Biochemist: The target is a Corynebacterium poyangense ComF family protein: MELFVPRWCAGCRQPGSVLCADCQEQLRRIPQRITPRVDPHCPVFSLSPWNGPHREIVLDMKERANRAIRPYAGAVIGSAISYLQARGELPHRLTLVPAPTLPKNARRRGGDHITDICRFSGFPTKVALRHSGVQDSVGLSASQRRTNLSGGIRVYPCLAEISTEVVLVDDVVTTGATLAASTEVLVSGGVRVRAALTLAFA

The starting minibinder is: STIEVLIFLVDFVLGQLFKSKKNKKLVKEGVKELKKKAKEYKTPEELLKDVIKIFGGSDSKKEFELLVEHFKRRIKVFEQ

In silico complex, binder last:
């Protein structure tokens, strides 16, 4: 019998693992095309309704800063991309762009979980988007920083390094407003957004 | 652990991409074998060697090559 450091499954909270066999099996969902209320002008694929282990994994990463589950979520996203490539829905060469996260939220969570998921998927990833309600973490001086009451989505200079079609990745899509705004700024910056992919839809 | 995540990757990717009854059975039985040996693998490369041994002779060669590509990319992420 093995000794384990106590861990609780991110999907069901059962002790004994980071992600138990039952939740791993429930994560076996093929991506499905959905139509968000706000049209992002690209296909949107999602793995699950906002329930079950997909919901619980997202909550665990967002609310409890669980870093141990992020490689598993990355494998799930990477598998979904491979599936869509095999079906001809996505190109062989592509770049993942994580949906934007406020910098203070990323620090609180021990790093940006959407970026981590993209990187753990094994696909090329560019953090090209930021929320404009902004601390200066991209080389602007303190005097060039500003905050306003309404934020938008802006691009980082690394957008110019993207030479492939882009897949926009987020943990959950609700109305689609964030995906639509993100797609708009990416297209305005000269990249082609082939699709968006999320773990869940609400 | 890194080894557990990589076995999950093999299971998940091949389980979605291998279509035939024969290949789905190969995935189920091959992953079970990998899980039995999970604590014996010292490196991801040792695991990959067994993955190739078990699955590399399958008639779904393109799907298997896609897995190997992703597996190797994941090794690099874990080595950062």
């Amino acid at each position: 019998m093995e000794l384990f450091v106590p861990r609780w499954c991110a999907g069901c909270r059962q002790p004994g693992s980071v992600l138990c066999a039952d939740c791993q099996e429930q994560l076996r969902r093929i991506p499905q095309r959905i139509t968000p209320r706000v049209d992002p002008h690209c296909p949107v694929f999602s793995l699950s309704p906002w329930n079950g282990p997909h919901r619980e994994i997202v909550l665990d990463m967002k609310e409890r800063a669980n870093r141990a589950i992020r490689p598993y979520a990355g494998a799930v996203i990477g598998s979904a991309i491979s599936y869509l490539q095999a079906r001809g829905e996505l190109p062989h060469r592509l770049t993942l762009v994580p949906a934007p996260t406020l910098p203070k939220n990323a620090r609180r969570r021990g790093g940006d979980h959407i970026t981590d998921i993209c990187r753990f998927s094994g696909f090329p990833t560019k953090v090209a988007l930021r929320h404009s309600g902004v601390q200066d973490s991209v080389g602007l001086s303190a005097s060039q920083r500003r905050t306003n009451l309404s934020g938008g989505i802006r691009v980082y200079p690394c957008l110019a390094e993207i030479s492939t079609e882009v897949v926009l990745v987020d943990d959950v899509v609700t109305t689609g407003a964030t995906l639509a705004a993100s797609t708009e700024v990416l297209v305005s910056g000269g990249v082609r957004v082939r699709a968006a992919l999320t773990l869940a839809f609400a | 652990s890194t080894i557990e995540v990589l076995i999950f990757l093999v299971d998940f990717v091949l389980g979605q991409l291998f279509k035939s009854k024969k290949n789905k059975k190969l995935v189920k039985e091959g992953v079970k074998e990998l899980k039995k040996k999970a604590k014996e693998y010292k490196t991801p490369e040792e695991l990959l060697k067994d993955v190739i041994k078990i699955f590399g002779g399958s008639d779904s060669k393109k799907e298997f090559e896609l897995l190997v590509e992703h597996f190797k990319r994941r090794i690099k992420v874990f080595e950062q």

Where do they meet?

Structural biologist: Binder helix 1 runs across target Tyr72, Ala75, Val76 and Ser79, reaching Arg28. Helix 4 lies against the target's Ser82 and its Arg119 to Phe123 stretch. All structures and binding effects here are computed rather than measured.

Biochemist: What does the binder substitution Asp11→Trp do?

Structural biologist: Asp11 forms a salt bridge and a backbone hydrogen bond with target Arg28. Predicted binding is essentially unchanged. Tryptophan keeps the hydrogen bond and rests against target Gln24, Glu25 and Arg28, perhaps offsetting the lost charge pair. The starting design remains the incumbent, our best so far.

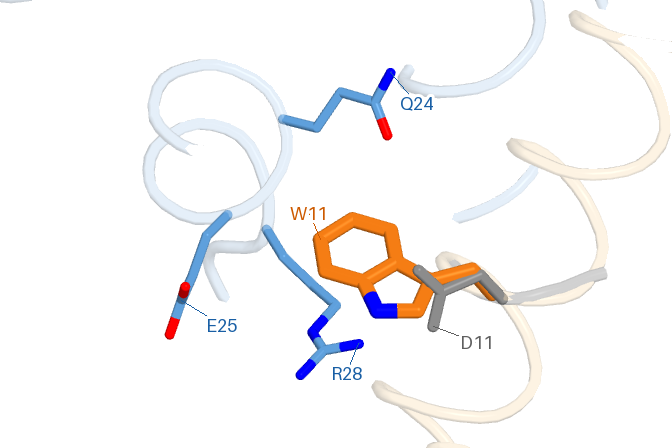
Asp11→Trp, with the old side chain gray, the new one orange, and target Gln24, Glu25 and Arg28 blue. The close-ups each come from a single predicted structure, whose polar contacts are dashed; the text counts only contacts that most of the models share.

Biochemist: And His70→Gln?

Structural biologist: His70 hydrogen-bonds to target Ser82 and touches Phe123. The substitution is predicted to improve binding and is kept. Glutamine preserves both interactions, and binder Arg73 now reaches Phe123 too, but such similar contacts hardly explain the gain.

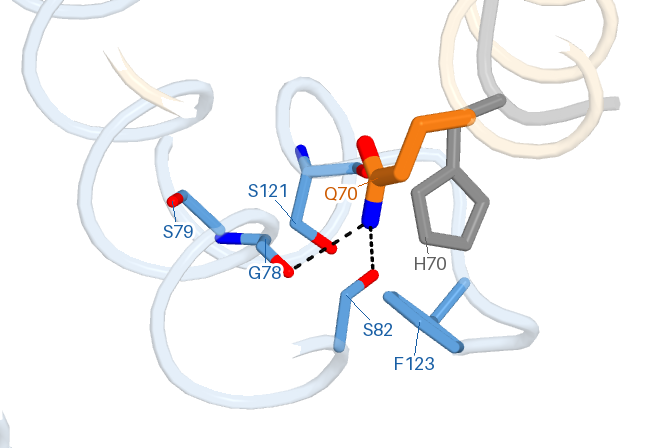
His70→Gln near target Ser82 and Phe123.

Biochemist: What about Phe12→His?

Structural biologist: Phe12 sits against target Leu27, Arg28, Val76 and Ser79. The mutant is a better predicted binder and becomes the incumbent. Histidine keeps those neighbors and adds hydrogen bonds, including one to Leu27's backbone. A polar ring may suit this partly polar spot.

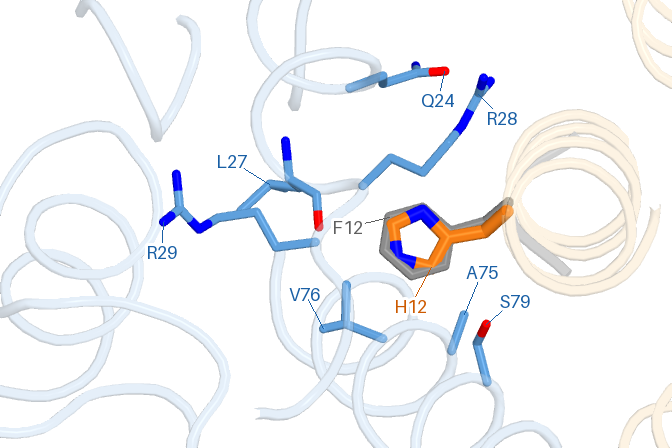
Phe12→His among target Leu27, Arg28, Val76 and Ser79.

Biochemist: Suppose we combine Phe8→Val, Glu69→Pro and Phe78→Trp.

Structural biologist: Phe8 covers target Gln24, Tyr72, Ala75 and Val76, Glu69 hydrogen-bonds to target His92, and Phe78 touches target Phe120. The result is a large predicted loss, so the incumbent stays. Valine misses Ala75 and Val76, while Pro69 and Trp78 make no lasting contact. Proline can also disrupt helices, so any of them could be responsible.

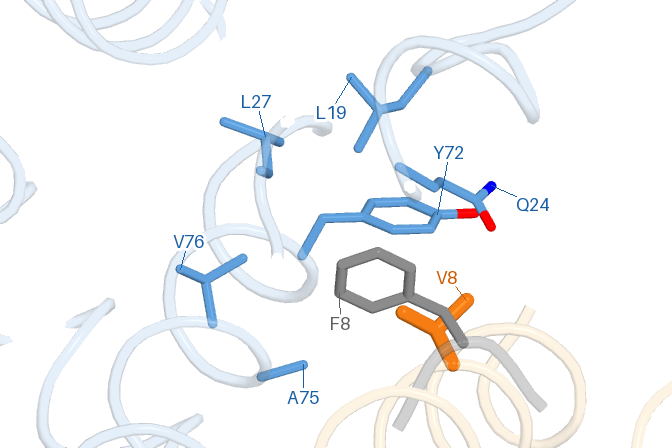
Phe8→Val beside target Gln24, Tyr72, Ala75 and Val76.

Biochemist: How does Gln70→Asn fare?

Structural biologist: In the incumbent, Gln70 hydrogen-bonds to target Ser82 and Gly78's backbone, and touches Gly78 and Phe123. Predicted binding holds level, and glutamine stays. The shorter amide keeps both hydrogen bonds but misses Phe123, suggesting that contact is dispensable here.

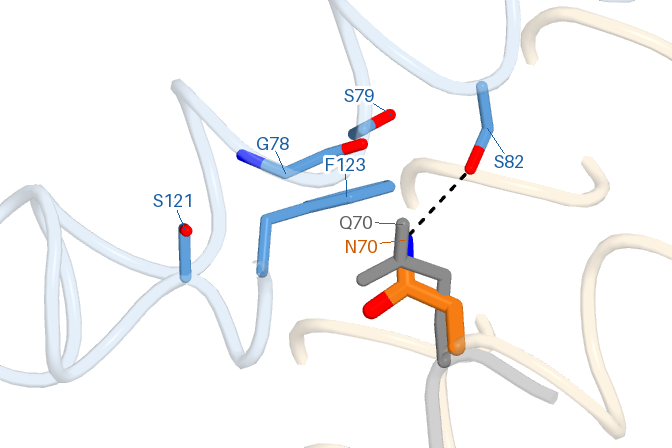
Gln70→Asn near target Gly78, Ser82 and Phe123.

Biochemist: What happens with Asp11→Glu and Arg74→Met?

Structural biologist: Asp11 pairs with target Arg28, while Arg74 hydrogen-bonds to the backbone of target Gly74, Phe120 and Ser121. Together they give a large predicted gain, and both carry forward. Glutamate keeps the salt bridge and also lies against Arg28, while methionine settles onto target Ala75. Binder His12 loses its bond to Leu27. Methionine may avoid the cost of burying a charge, though neither substitution is isolated.

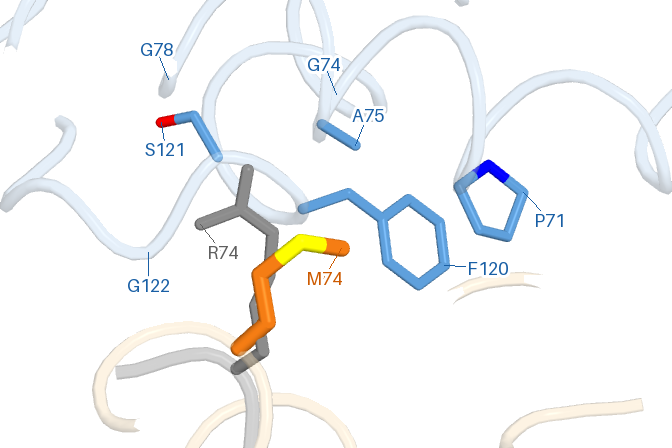
Arg74→Met near target Gly74, Ala75, Phe120 and Ser121.

Biochemist: And Glu4→Asp, Phe8→Ile and Leu17→Lys together?

Structural biologist: Glu4 grazes target Tyr72, Phe8 occupies the patch around it, and Leu17 leans on target Tyr83. This is a much poorer predicted binder and is dropped. The complex cannot be modelled reliably, so the new contacts are unknown. Losing the ring at 8 or placing a charge at 17 could plausibly hurt.

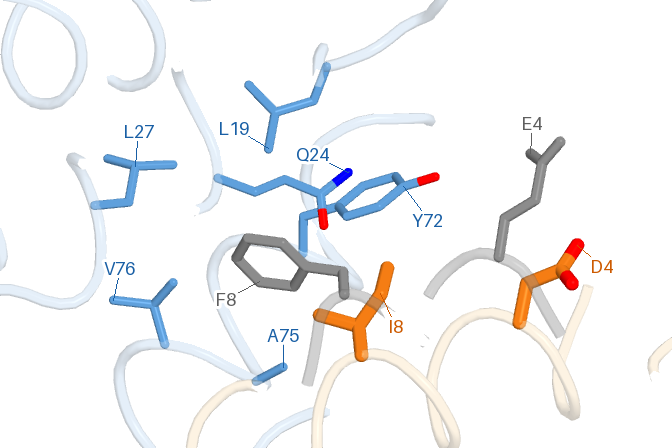
Phe8→Ile and Glu4→Asp, with target Gln24, Tyr72 and Val76.

Biochemist: What of Val13→Leu, Gln16→Leu and Leu66→Ile?

Structural biologist: Val13 only brushes target Ser79, Gln16 touches target Arg28 and hydrogen-bonds to Arg29's backbone, and Leu66 contacts target Ala86. The combination is predicted to improve binding and becomes the incumbent. Leu13 reaches target Ser79 and Ser82, Leu16 meets Arg28, Ile30 and Ser79, and Ile66 makes only slight contact. Fuller nonpolar packing along helix 1 may outweigh the lost hydrogen bond, but the credit cannot be divided.

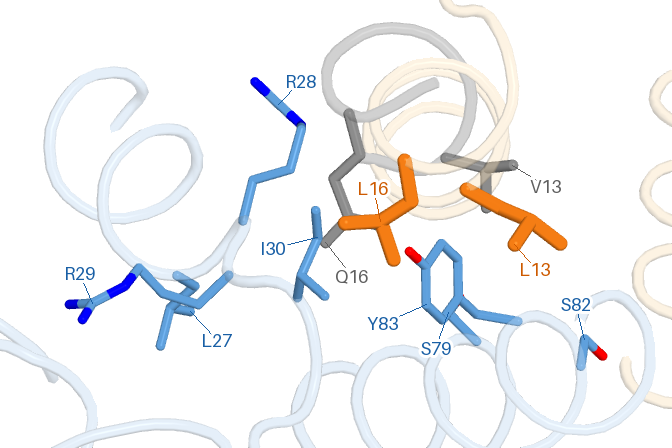
Gln16→Leu and Val13→Leu against target Arg28, Ile30, Ser79 and Ser82.

Biochemist: How about Glu4→Ile, Phe8→Trp and Arg73→Ile?

Structural biologist: Glu4 skims target Arg7 and Tyr72, Phe8 holds its usual patch, and Arg73 rests on target Gly122 and Phe123. These are predicted to impair binding severely, so none is kept. Ile4 still skims Tyr72, and Ile73 loses Phe123. Tryptophan adds target Leu27, but binder Leu9, His12 and Leu13 all lose contacts. Its bulk might displace helix 1, though its effect is not isolated.

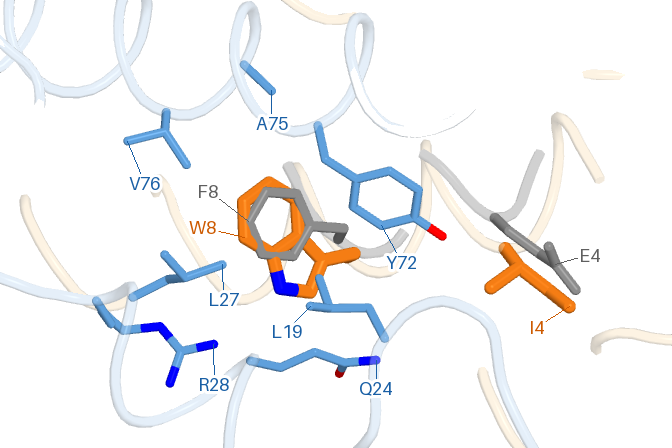
Phe8→Trp and Glu4→Ile near target Leu27, Tyr72 and Val76.

Biochemist: And Glu11→Trp with Arg73→Gln?

Structural biologist: Glu11 has a salt bridge and backbone hydrogen bond with target Arg28, and Arg73 touches target Gly122 and Phe123. There is no clear predicted change, and the incumbent stands. Tryptophan lies along target Glu25 and Arg28 and hydrogen-bonds to Gln24's backbone, while glutamine retains only Gly122. Neither charge appears essential.

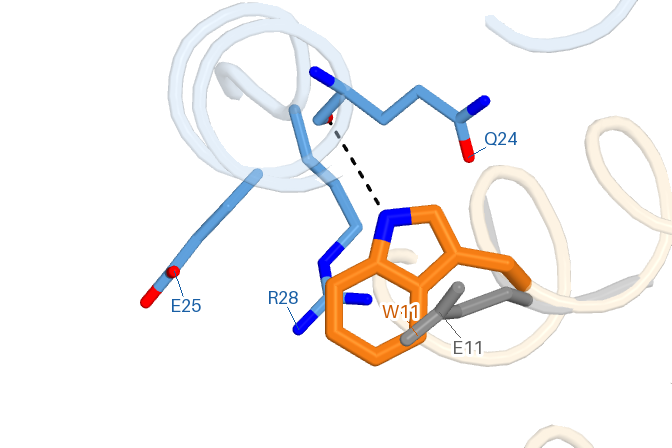
Glu11→Trp beside target Gln24, Glu25 and Arg28.

Biochemist: What comes of Phe8→Met, Leu13→Phe and Leu16→Trp?

Structural biologist: Phe8 spans target Gln24, Tyr72, Ala75 and Val76. Leu13 meets target Ser79 and Ser82, and Leu16 meets target Arg28, Ile30 and Ser79. The predicted loss is large, and the mutant is discarded. Methionine loses Ala75 and Val76, and Phe13 loses Ser79, although Trp16 spreads to target Pro31, Ala80 and Tyr83. Either an underfilled position 8 or crowding farther along could explain it.

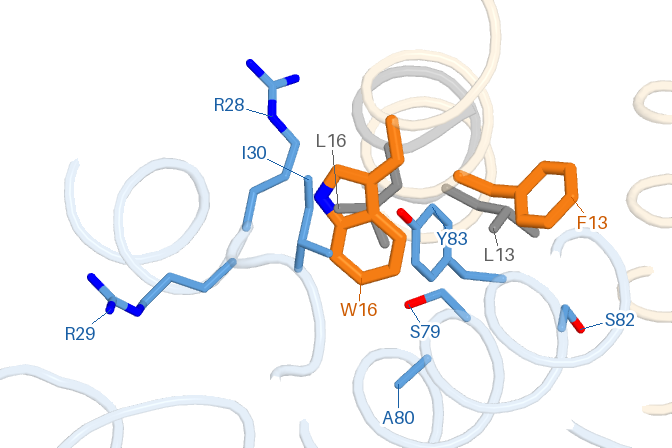
Leu16→Trp and Leu13→Phe near target Ile30, Ser79, Ser82 and Tyr83.

Biochemist: What about Phe8→Tyr alone?

Structural biologist: Phe8 sits on that same largely nonpolar patch. Predicted binding is about equal, so phenylalanine stays. Tyrosine keeps its contacts and adds target Leu19, suggesting that the shared ring does the work.

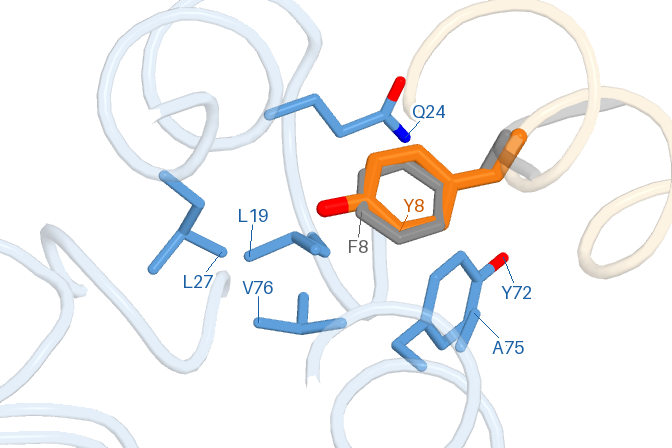
Phe8→Tyr among target Leu19, Tyr72, Ala75 and Val76.

Biochemist: And Leu16→Met?

Structural biologist: Leu16 lies against target Arg28, Ile30 and Ser79. The mutant is neither a better nor a poorer predicted binder, and leucine remains. Methionine trades Arg28 for target Tyr83, so either medium-sized nonpolar side chain seems to serve.

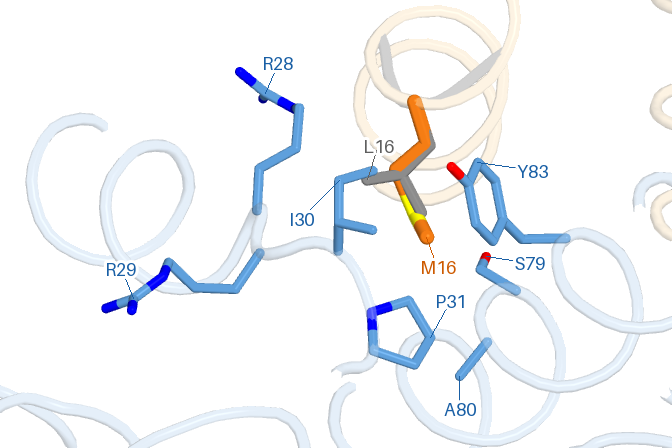
Leu16→Met near target Arg28, Ile30, Ser79 and Tyr83.

Biochemist: How do Leu9→Met and Glu11→Asp fare?

Structural biologist: Leu9 touches target Ala75, and Glu11 pairs with target Arg28. Predicted binding hardly moves, and neither is adopted. Methionine keeps Ala75, and aspartate keeps the salt bridge without the backbone hydrogen bond. That hints, without proving it, that Met74 mattered more than Glu11 in their joint gain.

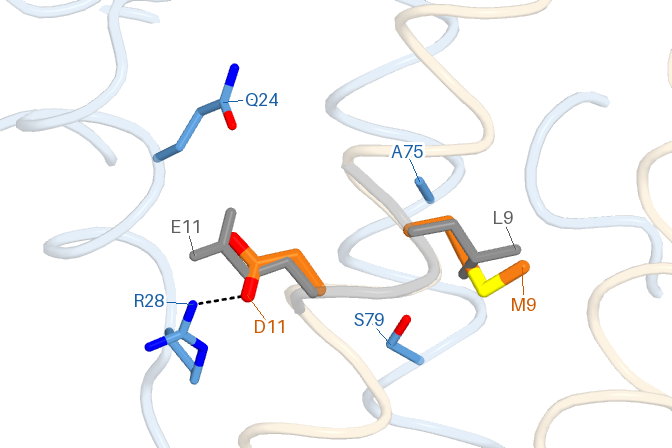
Leu9→Met and Glu11→Asp, with target Ala75 and Arg28.

Biochemist: Suppose we take Glu11→Tyr, Ile66→Tyr and Gln70→Leu.

Structural biologist: Glu11 engages target Arg28, Ile66 grazes target Ser82 and Ala86, and Gln70 touches target Gly78 and hydrogen-bonds to Ser121's backbone. The prediction is a tie, leaving the incumbent in place. Tyr11 covers target Gln24, Glu25 and Arg28, Tyr66 meets Gln85 and Ala86, and Leu70 meets Gly78 and Phe123. New packing may balance the lost polar interactions.

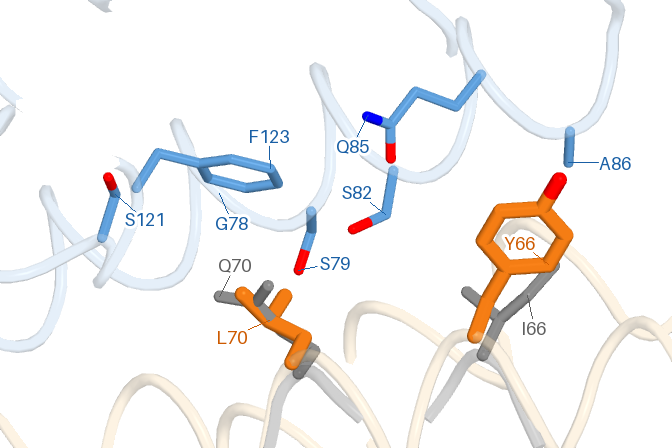
Gln70→Leu and Ile66→Tyr near target Gly78, Gln85, Ala86 and Phe123.

Biochemist: And Glu69→Leu?

Structural biologist: Glu69 now only brushes target His92. The substitution is predicted to be neutral and is not kept. Leucine finds no consistent partner, so this position probably contributes little.

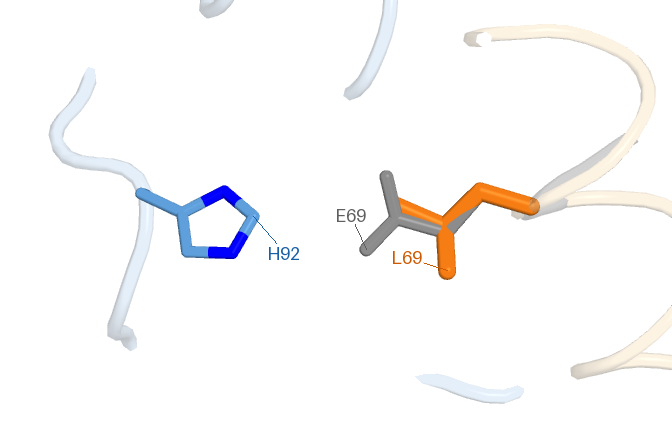
Glu69→Leu near target His92.

Biochemist: Which design comes out best?

Structural biologist: The incumbent carrying Asp11→Glu, Phe12→His, Val13→Leu, Gln16→Leu, Leu66→Ile, His70→Gln and Arg74→Met. It is a far better predicted binder than the start, with a confidently modelled interface: STIEVLIFLVEHLLGLLFKSKKNKKLVKEGVKELKKKAKEYKTPEELLKDVIKIFGGSDSKKEFEILVEQFKRMIKVFEQ

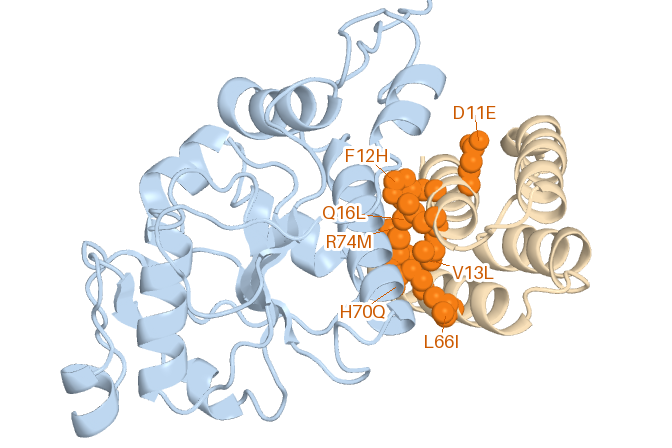
The final complex, with the target pale blue, the binder pale orange, and side chains that differ from the start as orange spheres.

Biochemist: So what does this target want from a binder?

Structural biologist: On helix 1, the predictions favor phenylalanine or tyrosine at 8, over target Tyr72, Ala75 and Val76, flanked by nonpolar residues at 5 and 9. They favor histidine at 12 beside target Leu27, leucine at 13, and leucine or methionine at 16 against target Ile30, with Leu17 on target Tyr83. Position 11 accepts an acid or a large aromatic against target Arg28.

On helix 4, they favor an amide at 70, though leucine is tolerated in combination, and probably methionine rather than arginine at 74. Binder Val77 and Phe78 cover target Phe120.

The main thing to avoid is replacing position 8 with valine, isoleucine, methionine or tryptophan. Every large predicted loss includes one of these, although always with other substitutions. Those companions, notably Pro69, Trp78, Lys17, Phe13 and Trp16, also remain suspect.